# Paired edits to a minibinder against an XRE family regulator

The binder covers a largely polar surface of an XRE family transcriptional regulator from Bacillales, where helices and their connecting loops present several arginines and lysines. The binder itself is a helical protein of 89 residues.

Target sequence: MVRAKLRMLRKQRGITQTFISGKLGFKHPSGYSNIENGRNGLSLEHAKIISDILGVPLEELTEDAKETFLSA

Starting binder: SKEAKAAKGIVSFIISQIVPPEQAEAKQDQVDEVYEKTGDANALLELLKEITGPEAAELAKSVLEAGLSPVEAEDAIEDFAEKWKEENQ

Backbone model:
């Protein structure tokens, strides 16, 4: 499931998926793309880096997971 | 060449969007190898066609020919990928 909040925050700031993937240490864009598209989990380590890149509080990135958990 | 480098970036990103994650890195390695061996944009587009089929390859060609910025290219590819997934999954 696509992490809609994460995608919205990134796109609003004009940042490519490829850029973030490289900052996370991945060789190819697939690393970050799998996170944003919900194919892989979002680790705390990666969330901190993404938070810094996007200039948003860390809790903004956990809202989708928190909301989904509470709704279940 | 600059065209081949741009093609590599576009092809690599399309793979990241539509290829299943368990296969994606192997396909990315194939792209890297073809780029290193040929430096040819058409070879990269043909490889993409083999991996994903003609629709994604035609998108890649259109994006390359339009000369889109990295942000513009990724936005277009993301929109394509959403529709592609609805039709192919």
């Amino acid at each position: 499931m696509v992490r809609a909040k994460l995608r919205m925050l990134r796109k609003q700031r004009g940042i490519t998926q490829t850029f973030i993937s490289g900052k996370l240490g991945f060789k190819h864009p697939s690393g970050y793309s799998n996170i944003e598209n919900g194919r892989n989990g979002l680790s705390l380590e990666h969330a901190k880096i993404i938070s810094d890149i996007l200039g948003v509080p860390l809790e903004e990135l956990t809202e989708d997971a928190k909301e989904t958990f509470l709704s279940a | 060449s600059k065209e081949a480098k741009a093609a590599k970036g576009i092809v690599s990103f399309i793979i990241s969007q539509i290829v299943p994650p368990e296969q994606a890195e192997a396909k990315q390695d194939q792209v890297d190898e073809v780029y290193e061996k040929t430096g040819d944009a058409n070879a990269l587009l043909e490889l993409l066609k083999e991996i994903t089929g003609p629709e994604a390859a035609e998108l890649a060609k259109s994006v390359l020919e339009a000369g889109l910025s990295p942000v513009e290219a990724e936005d277009a590819i993301e929109d394509f990928a959403e529709k592609w997934k609805e039709e192919n999954q």

All structures and outcomes are computed rather than measured, with each mutant's effect inferred from its predicted interface. Edits always refer to the binder, and each mutant is built on and compared with the baseline, the best design so far.

## Mutant 1

Asp32Glu + Glu78Asp alters two binder acids: Asp32 contacts target Lys27 and His28, while Glu78 engages target Arg10, Lys11 and Gln17. Predicted affinity falls sharply. Glu32 makes no stable contact, and Asp78 trades two salt bridges for one with target Arg7. Since charge is conserved, side-chain reach probably matters.

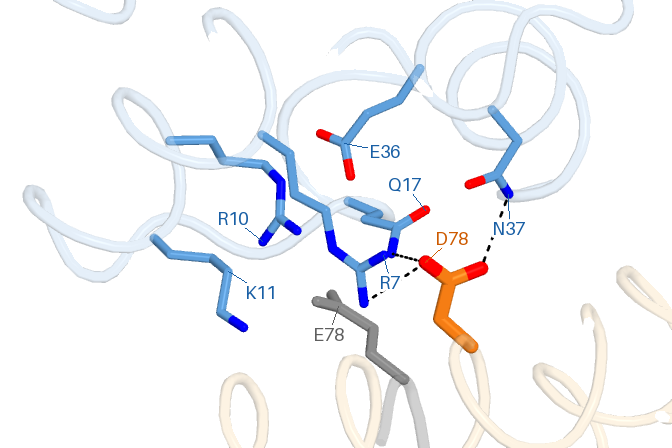
Glu78Asp near target Arg7, Arg10, Lys11 and Gln17, with the old side chain gray, the new one orange and target residues blue. Each close-up shows one of several predicted models, with close polar atoms joined by dashes; only those that persist from model to model count as bonds in the text.

## Mutant 2

Phe13Leu + Val71Tyr replaces residues resting against target Gln17 and Thr16, respectively. The mutant is predicted to bind far worse. No reliable complex emerges; lost aromatic packing or crowding by tyrosine could be responsible.

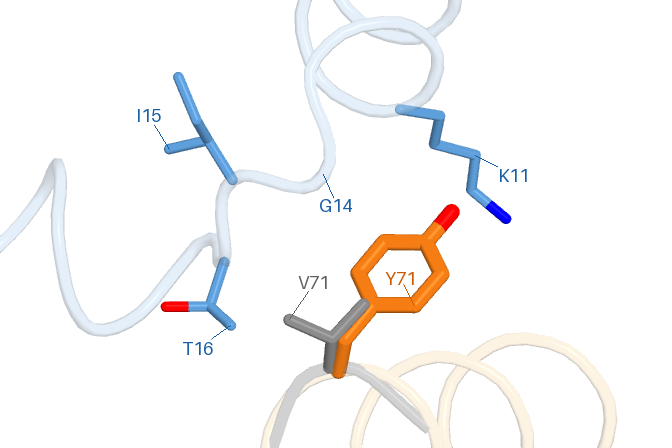
Val71Tyr beside target Gly14, Ile15 and Thr16.

## Mutant 3

In Asp29Ser + Glu78Arg, the first original residue only grazes target Lys27 and His28, whereas the second pairs with target Arg10 and Lys11. This mutant greatly underperforms in silico. Its placement is uncertain, but the target's basic patch plausibly repels the new arginine.

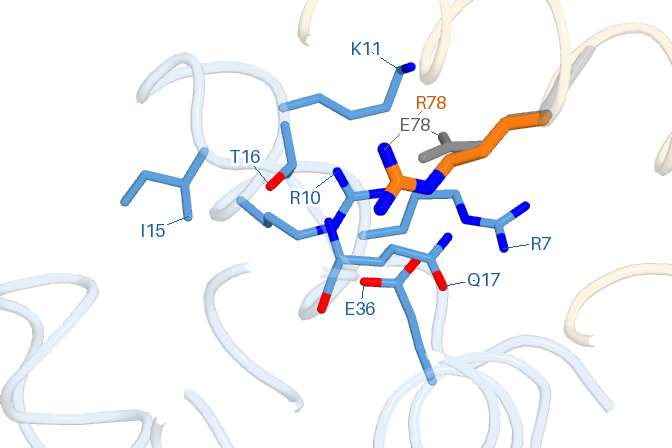
Glu78Arg overlaid on the baseline pose, near target Arg7, Arg10 and Lys11.

## Mutant 4

Asp32Leu + Glu82Gln removes the acids paired with target Lys27 and Arg7. Predicted affinity is essentially unchanged, and the baseline stands. Both salt bridges disappear, suggesting that they are dispensable, although a new hydrogen bond from binder Asp29 to target His28 may compensate.

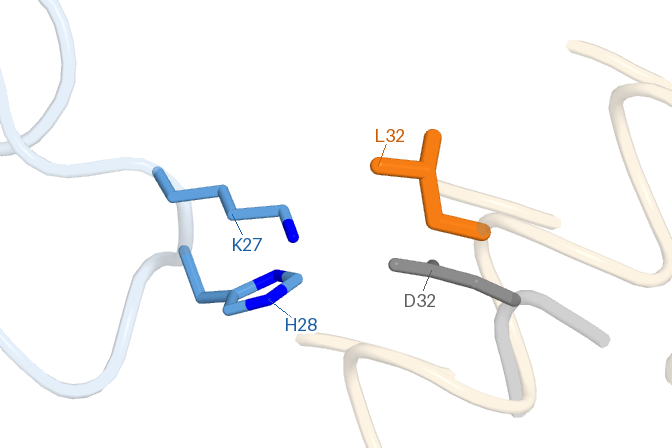
Asp32Leu beside target Lys27 and His28.

## Mutant 5

Phe13Asn + Asp75Glu changes the ring lying against target Gln17 and the acid paired with target Lys11. The result is a much poorer predicted binder, with no dependable pose. Small, polar asparagine may fail to replace the ring's packing, or the longer acid may fit badly.

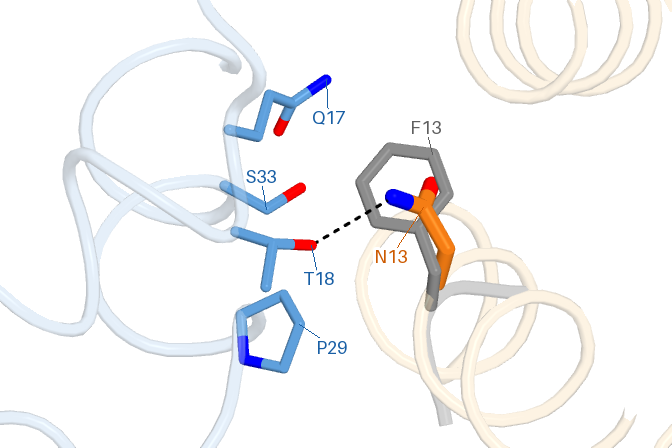
Phe13Asn among target Gln17, Thr18, Pro29 and Ser33.

## Mutant 6

Gln17Leu + Pro70His replaces a glutamine hydrogen-bonded to target Gln17 and Ser33, and a proline that skims target Thr16. The pair is predicted to weaken binding severely. The new contacts are unresolved, but leucine's inability to form side-chain hydrogen bonds is a likely factor.

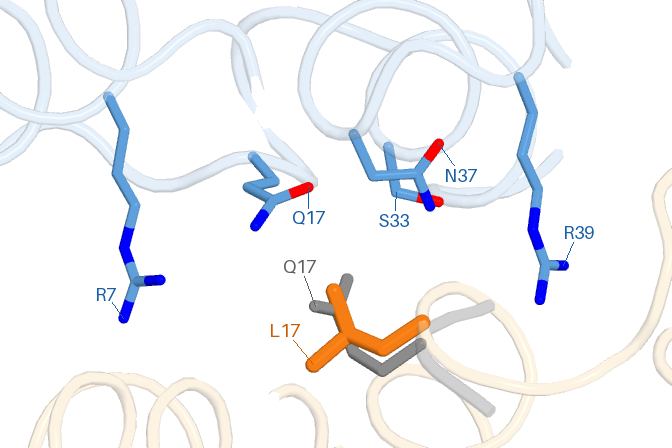
Gln17Leu with target Gln17, Ser33, Asn37 and Arg39.

## Mutant 7

Asp32Asn + Asp75Gln puts amides in place of the acids facing target Lys27 and Lys11. Predicted affinity drops steeply, and no trustworthy pose remains. Because mutant 4 tolerates a neutral residue at binder position 32, suspicion leans toward the loss of Asp75, though neither edit is isolated.

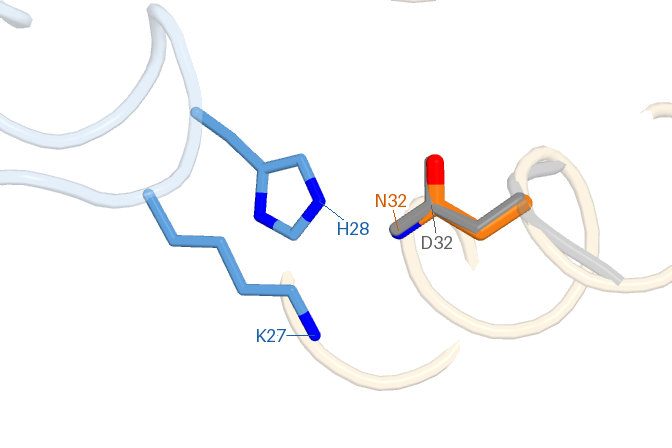
Asp32Asn overlaid on the baseline pose, beside target Lys27 and His28.

## Mutant 8

Ala24Glu + Glu74Ile changes an alanine in marginal contact with target Ser30, and a glutamate that lies on target Thr16 and hydrogen-bonds to target Thr18 and the Gln17 backbone. The mutant underperforms badly in silico. Its geometry is uncertain, but isoleucine cannot accept those hydrogen bonds, which may explain the loss.

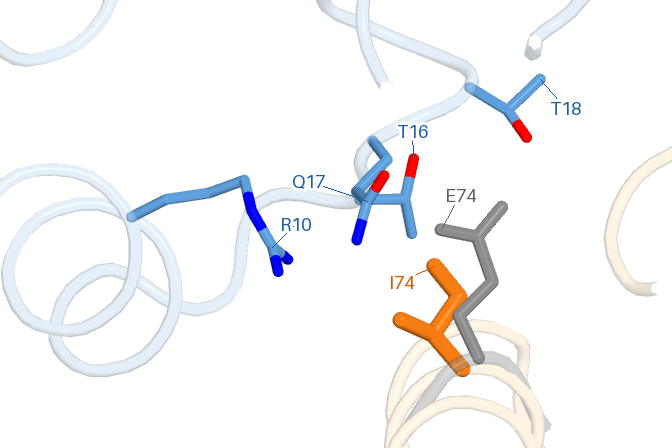
Glu74Ile overlaid on the baseline pose, near target Thr16, Gln17 and Thr18.

## Mutant 9

Ser16Gln + Asp32Phe enlarges a serine nestled against target Pro29, Ser30 and Ser33, and the acid contacting target Lys27 and His28. Binding is predicted to be far weaker. No convincing complex forms, perhaps because one or both larger side chains lack room.

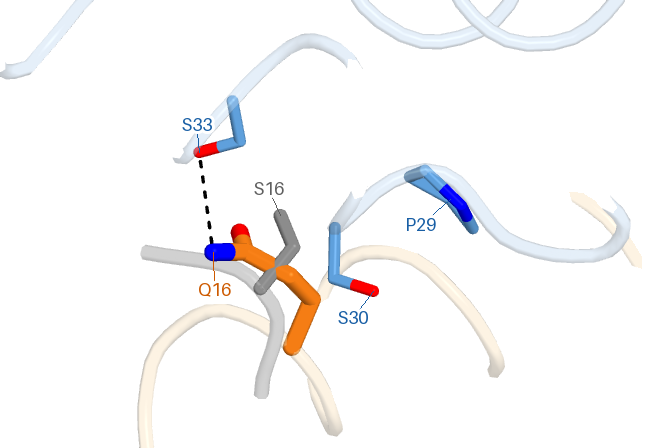
Ser16Gln beside target Pro29, Ser30 and Ser33.

## Mutant 10

Gln17Met + Glu74Asp alters two hydrogen-bonding residues, the first reaching target Gln17 and Ser33, the second target Thr18 and the Gln17 backbone. This is a far poorer predicted binder, and it cannot be placed reliably. Methionine lacks the amide and aspartate has less reach, so either could disrupt the polar network.

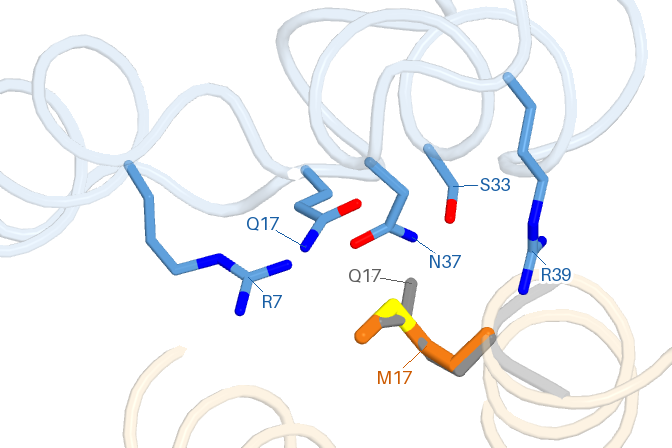
Gln17Met with target Gln17, Ser33, Asn37 and Arg39.

## Mutant 11

Phe13Leu + Glu78Asp trims two residues that touch target Gln17, the second also pairing with target Arg10 and Lys11. Predicted affinity falls heavily, leaving the pose undefined. Each edit has already accompanied a large loss with another partner, so both remain suspect.

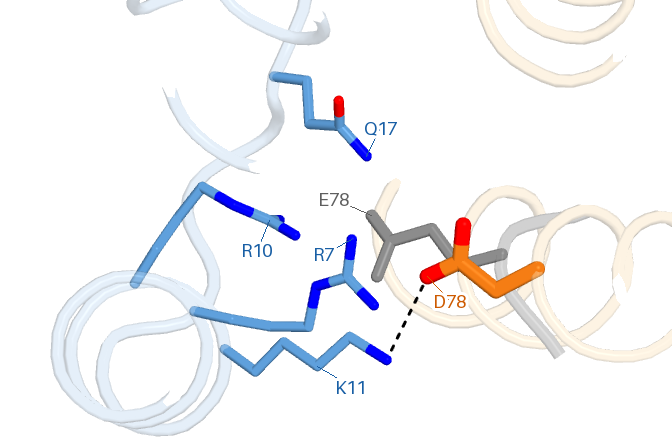
Glu78Asp near target Arg7, Arg10, Lys11 and Gln17.

## Mutant 12

Gln17Ser + Gln28Gly replaces two glutamines, one bonded to target Gln17 and Ser33, the other contacting target His28 and Ser30. The mutant is predicted to bind worse. Binder Ser17 makes no lasting contact, Gly28 only brushes target His28, and the salt bridge to target Lys27 is lost. The smaller residues probably cannot span the interface.

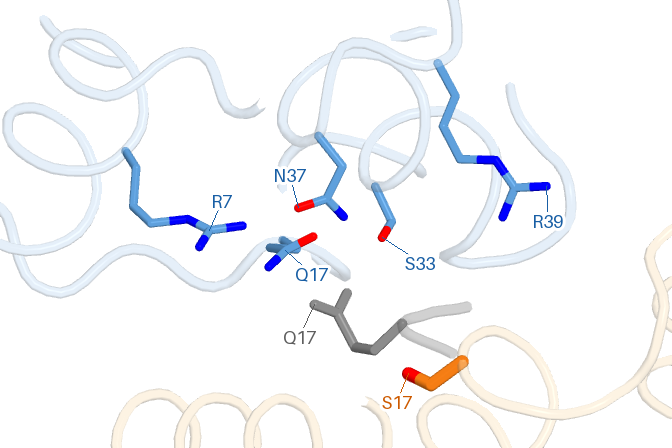
Gln17Ser with target Gln17, Ser33, Asn37 and Arg39.

## Mutant 13

Ser16Ala + Gln23Lys changes the serine that sits against target Pro29 and Ser30 and hydrogen-bonds to target Ser33, plus a glutamine without stable target contacts. The mutant outperforms the baseline in silico and replaces it.

Binder Ala16 keeps the packing and a backbone hydrogen bond to target Arg39, while binder Gln17 gains a bond to target Asn37. A methyl group may suit this close contact because it avoids stripping water from a hydroxyl. Binder Lys23 finds no steady partner, but an indirect contribution cannot be excluded.

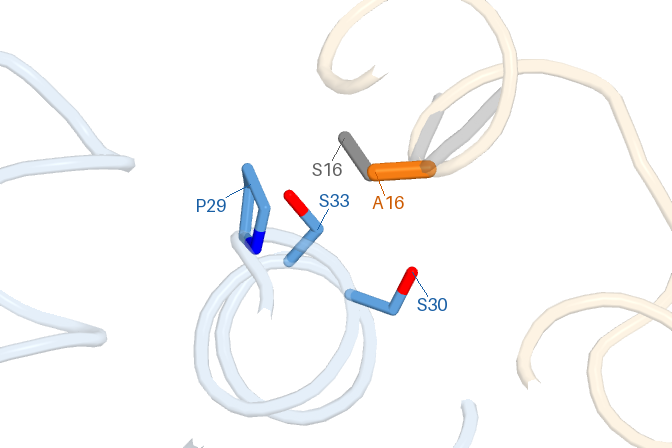
Ser16Ala beside target Pro29, Ser30 and Ser33.

## Mutant 14

Val71Ala + Lys85Leu shrinks the valine resting on target Thr16 and removes a positive charge near target Arg39. Predicted binding stays about level, so neither edit is kept. Both new residues touch those partners only lightly. Reduced packing may offset relieved repulsion, or both may matter little.

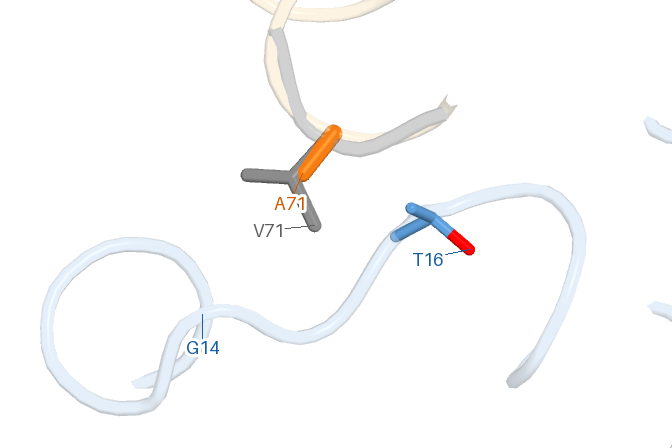
Val71Ala beside target Gly14 and Thr16.

## Mutant 15

Ser12Asp + Gln28His replaces a serine lying against target Pro29 and the glutamine contacting target His28 and Ser30. Predicted affinity rises, and both edits join the baseline.

The new residues retain the same contacts, and binder Asp32 adds packing against target His28, so the contacts explain little. Aspartate may complement the target's basic surface, and a histidine ring may pack more snugly while still hydrogen-bonding, but their contributions cannot be separated.

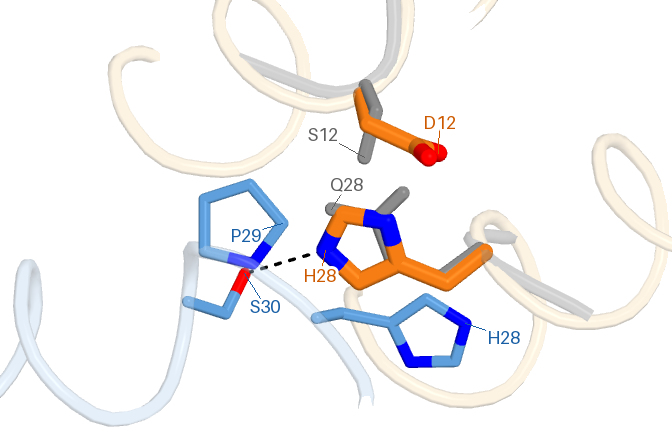
Gln28His and Ser12Asp with target His28, Pro29 and Ser30.

## Mutant 16

Phe13Leu + Asp32Glu changes the ring against target Gln17 and the acid engaging target Lys27 and His28. The pair is predicted to weaken binding greatly and is not retained. Binder Leu13 makes only glancing contacts, Glu32 disengages, and Val71 no longer rests on target Thr16. Every mutant lacking Phe13 fares far worse, which suggests that the ring matters, although it is never replaced alone.

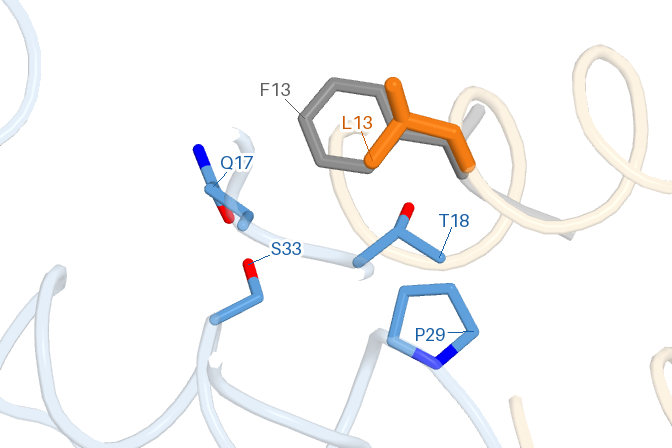
Phe13Leu among target Gln17, Thr18, Pro29 and Ser33.

## What this target wants from a binder

The best design is mutant 15, which carries Ser12Asp + Ser16Ala + Gln23Lys + Gln28His and is predicted to bind better than the start.

Final binder: SKEAKAAKGIVDFIIAQIVPPEKAEAKHDQVDEVYEKTGDANALLELLKEITGPEAAELAKSVLEAGLSPVEAEDAIEDFAEKWKEENQ

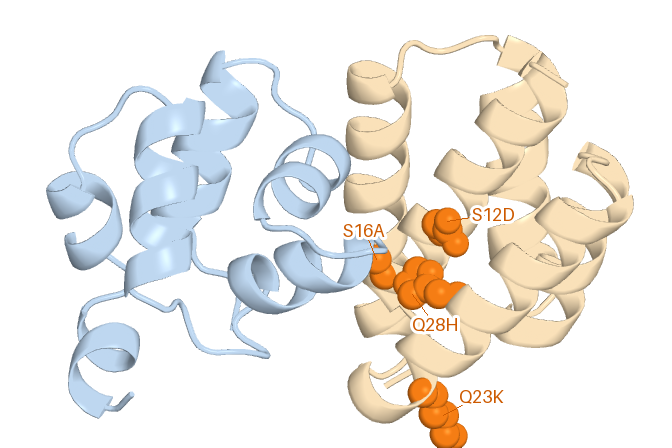
The final complex, with the target pale blue, the binder pale orange and side chains that differ from the start as orange spheres.

Because all edits come in pairs, individual preferences remain inferences. On binder helix 1, the predictions favor aromatic Phe13 against target Gln17, small Ala16 against target Pro29 and Ser30, and a glutamine at position 17 to hydrogen-bond with target Gln17 and Ser33. They also favor binder Asp12 together with His28 on helix 2, facing target residues 28 to 30.

On binder helix 5, the predictions favor acids of the original lengths: Glu74 for target Thr18 and the adjoining backbone, Asp75 for target Lys11, and Glu78 for target Arg10 and Lys11. Binder positions 32, 71, 82 and 85 tolerate at least some substitution. The changes to avoid, on these predictions, are losing the ring at binder position 13, adding bulk at 16, removing the amide at 17, and resizing, neutralizing or reversing the acids at 74, 75 and 78.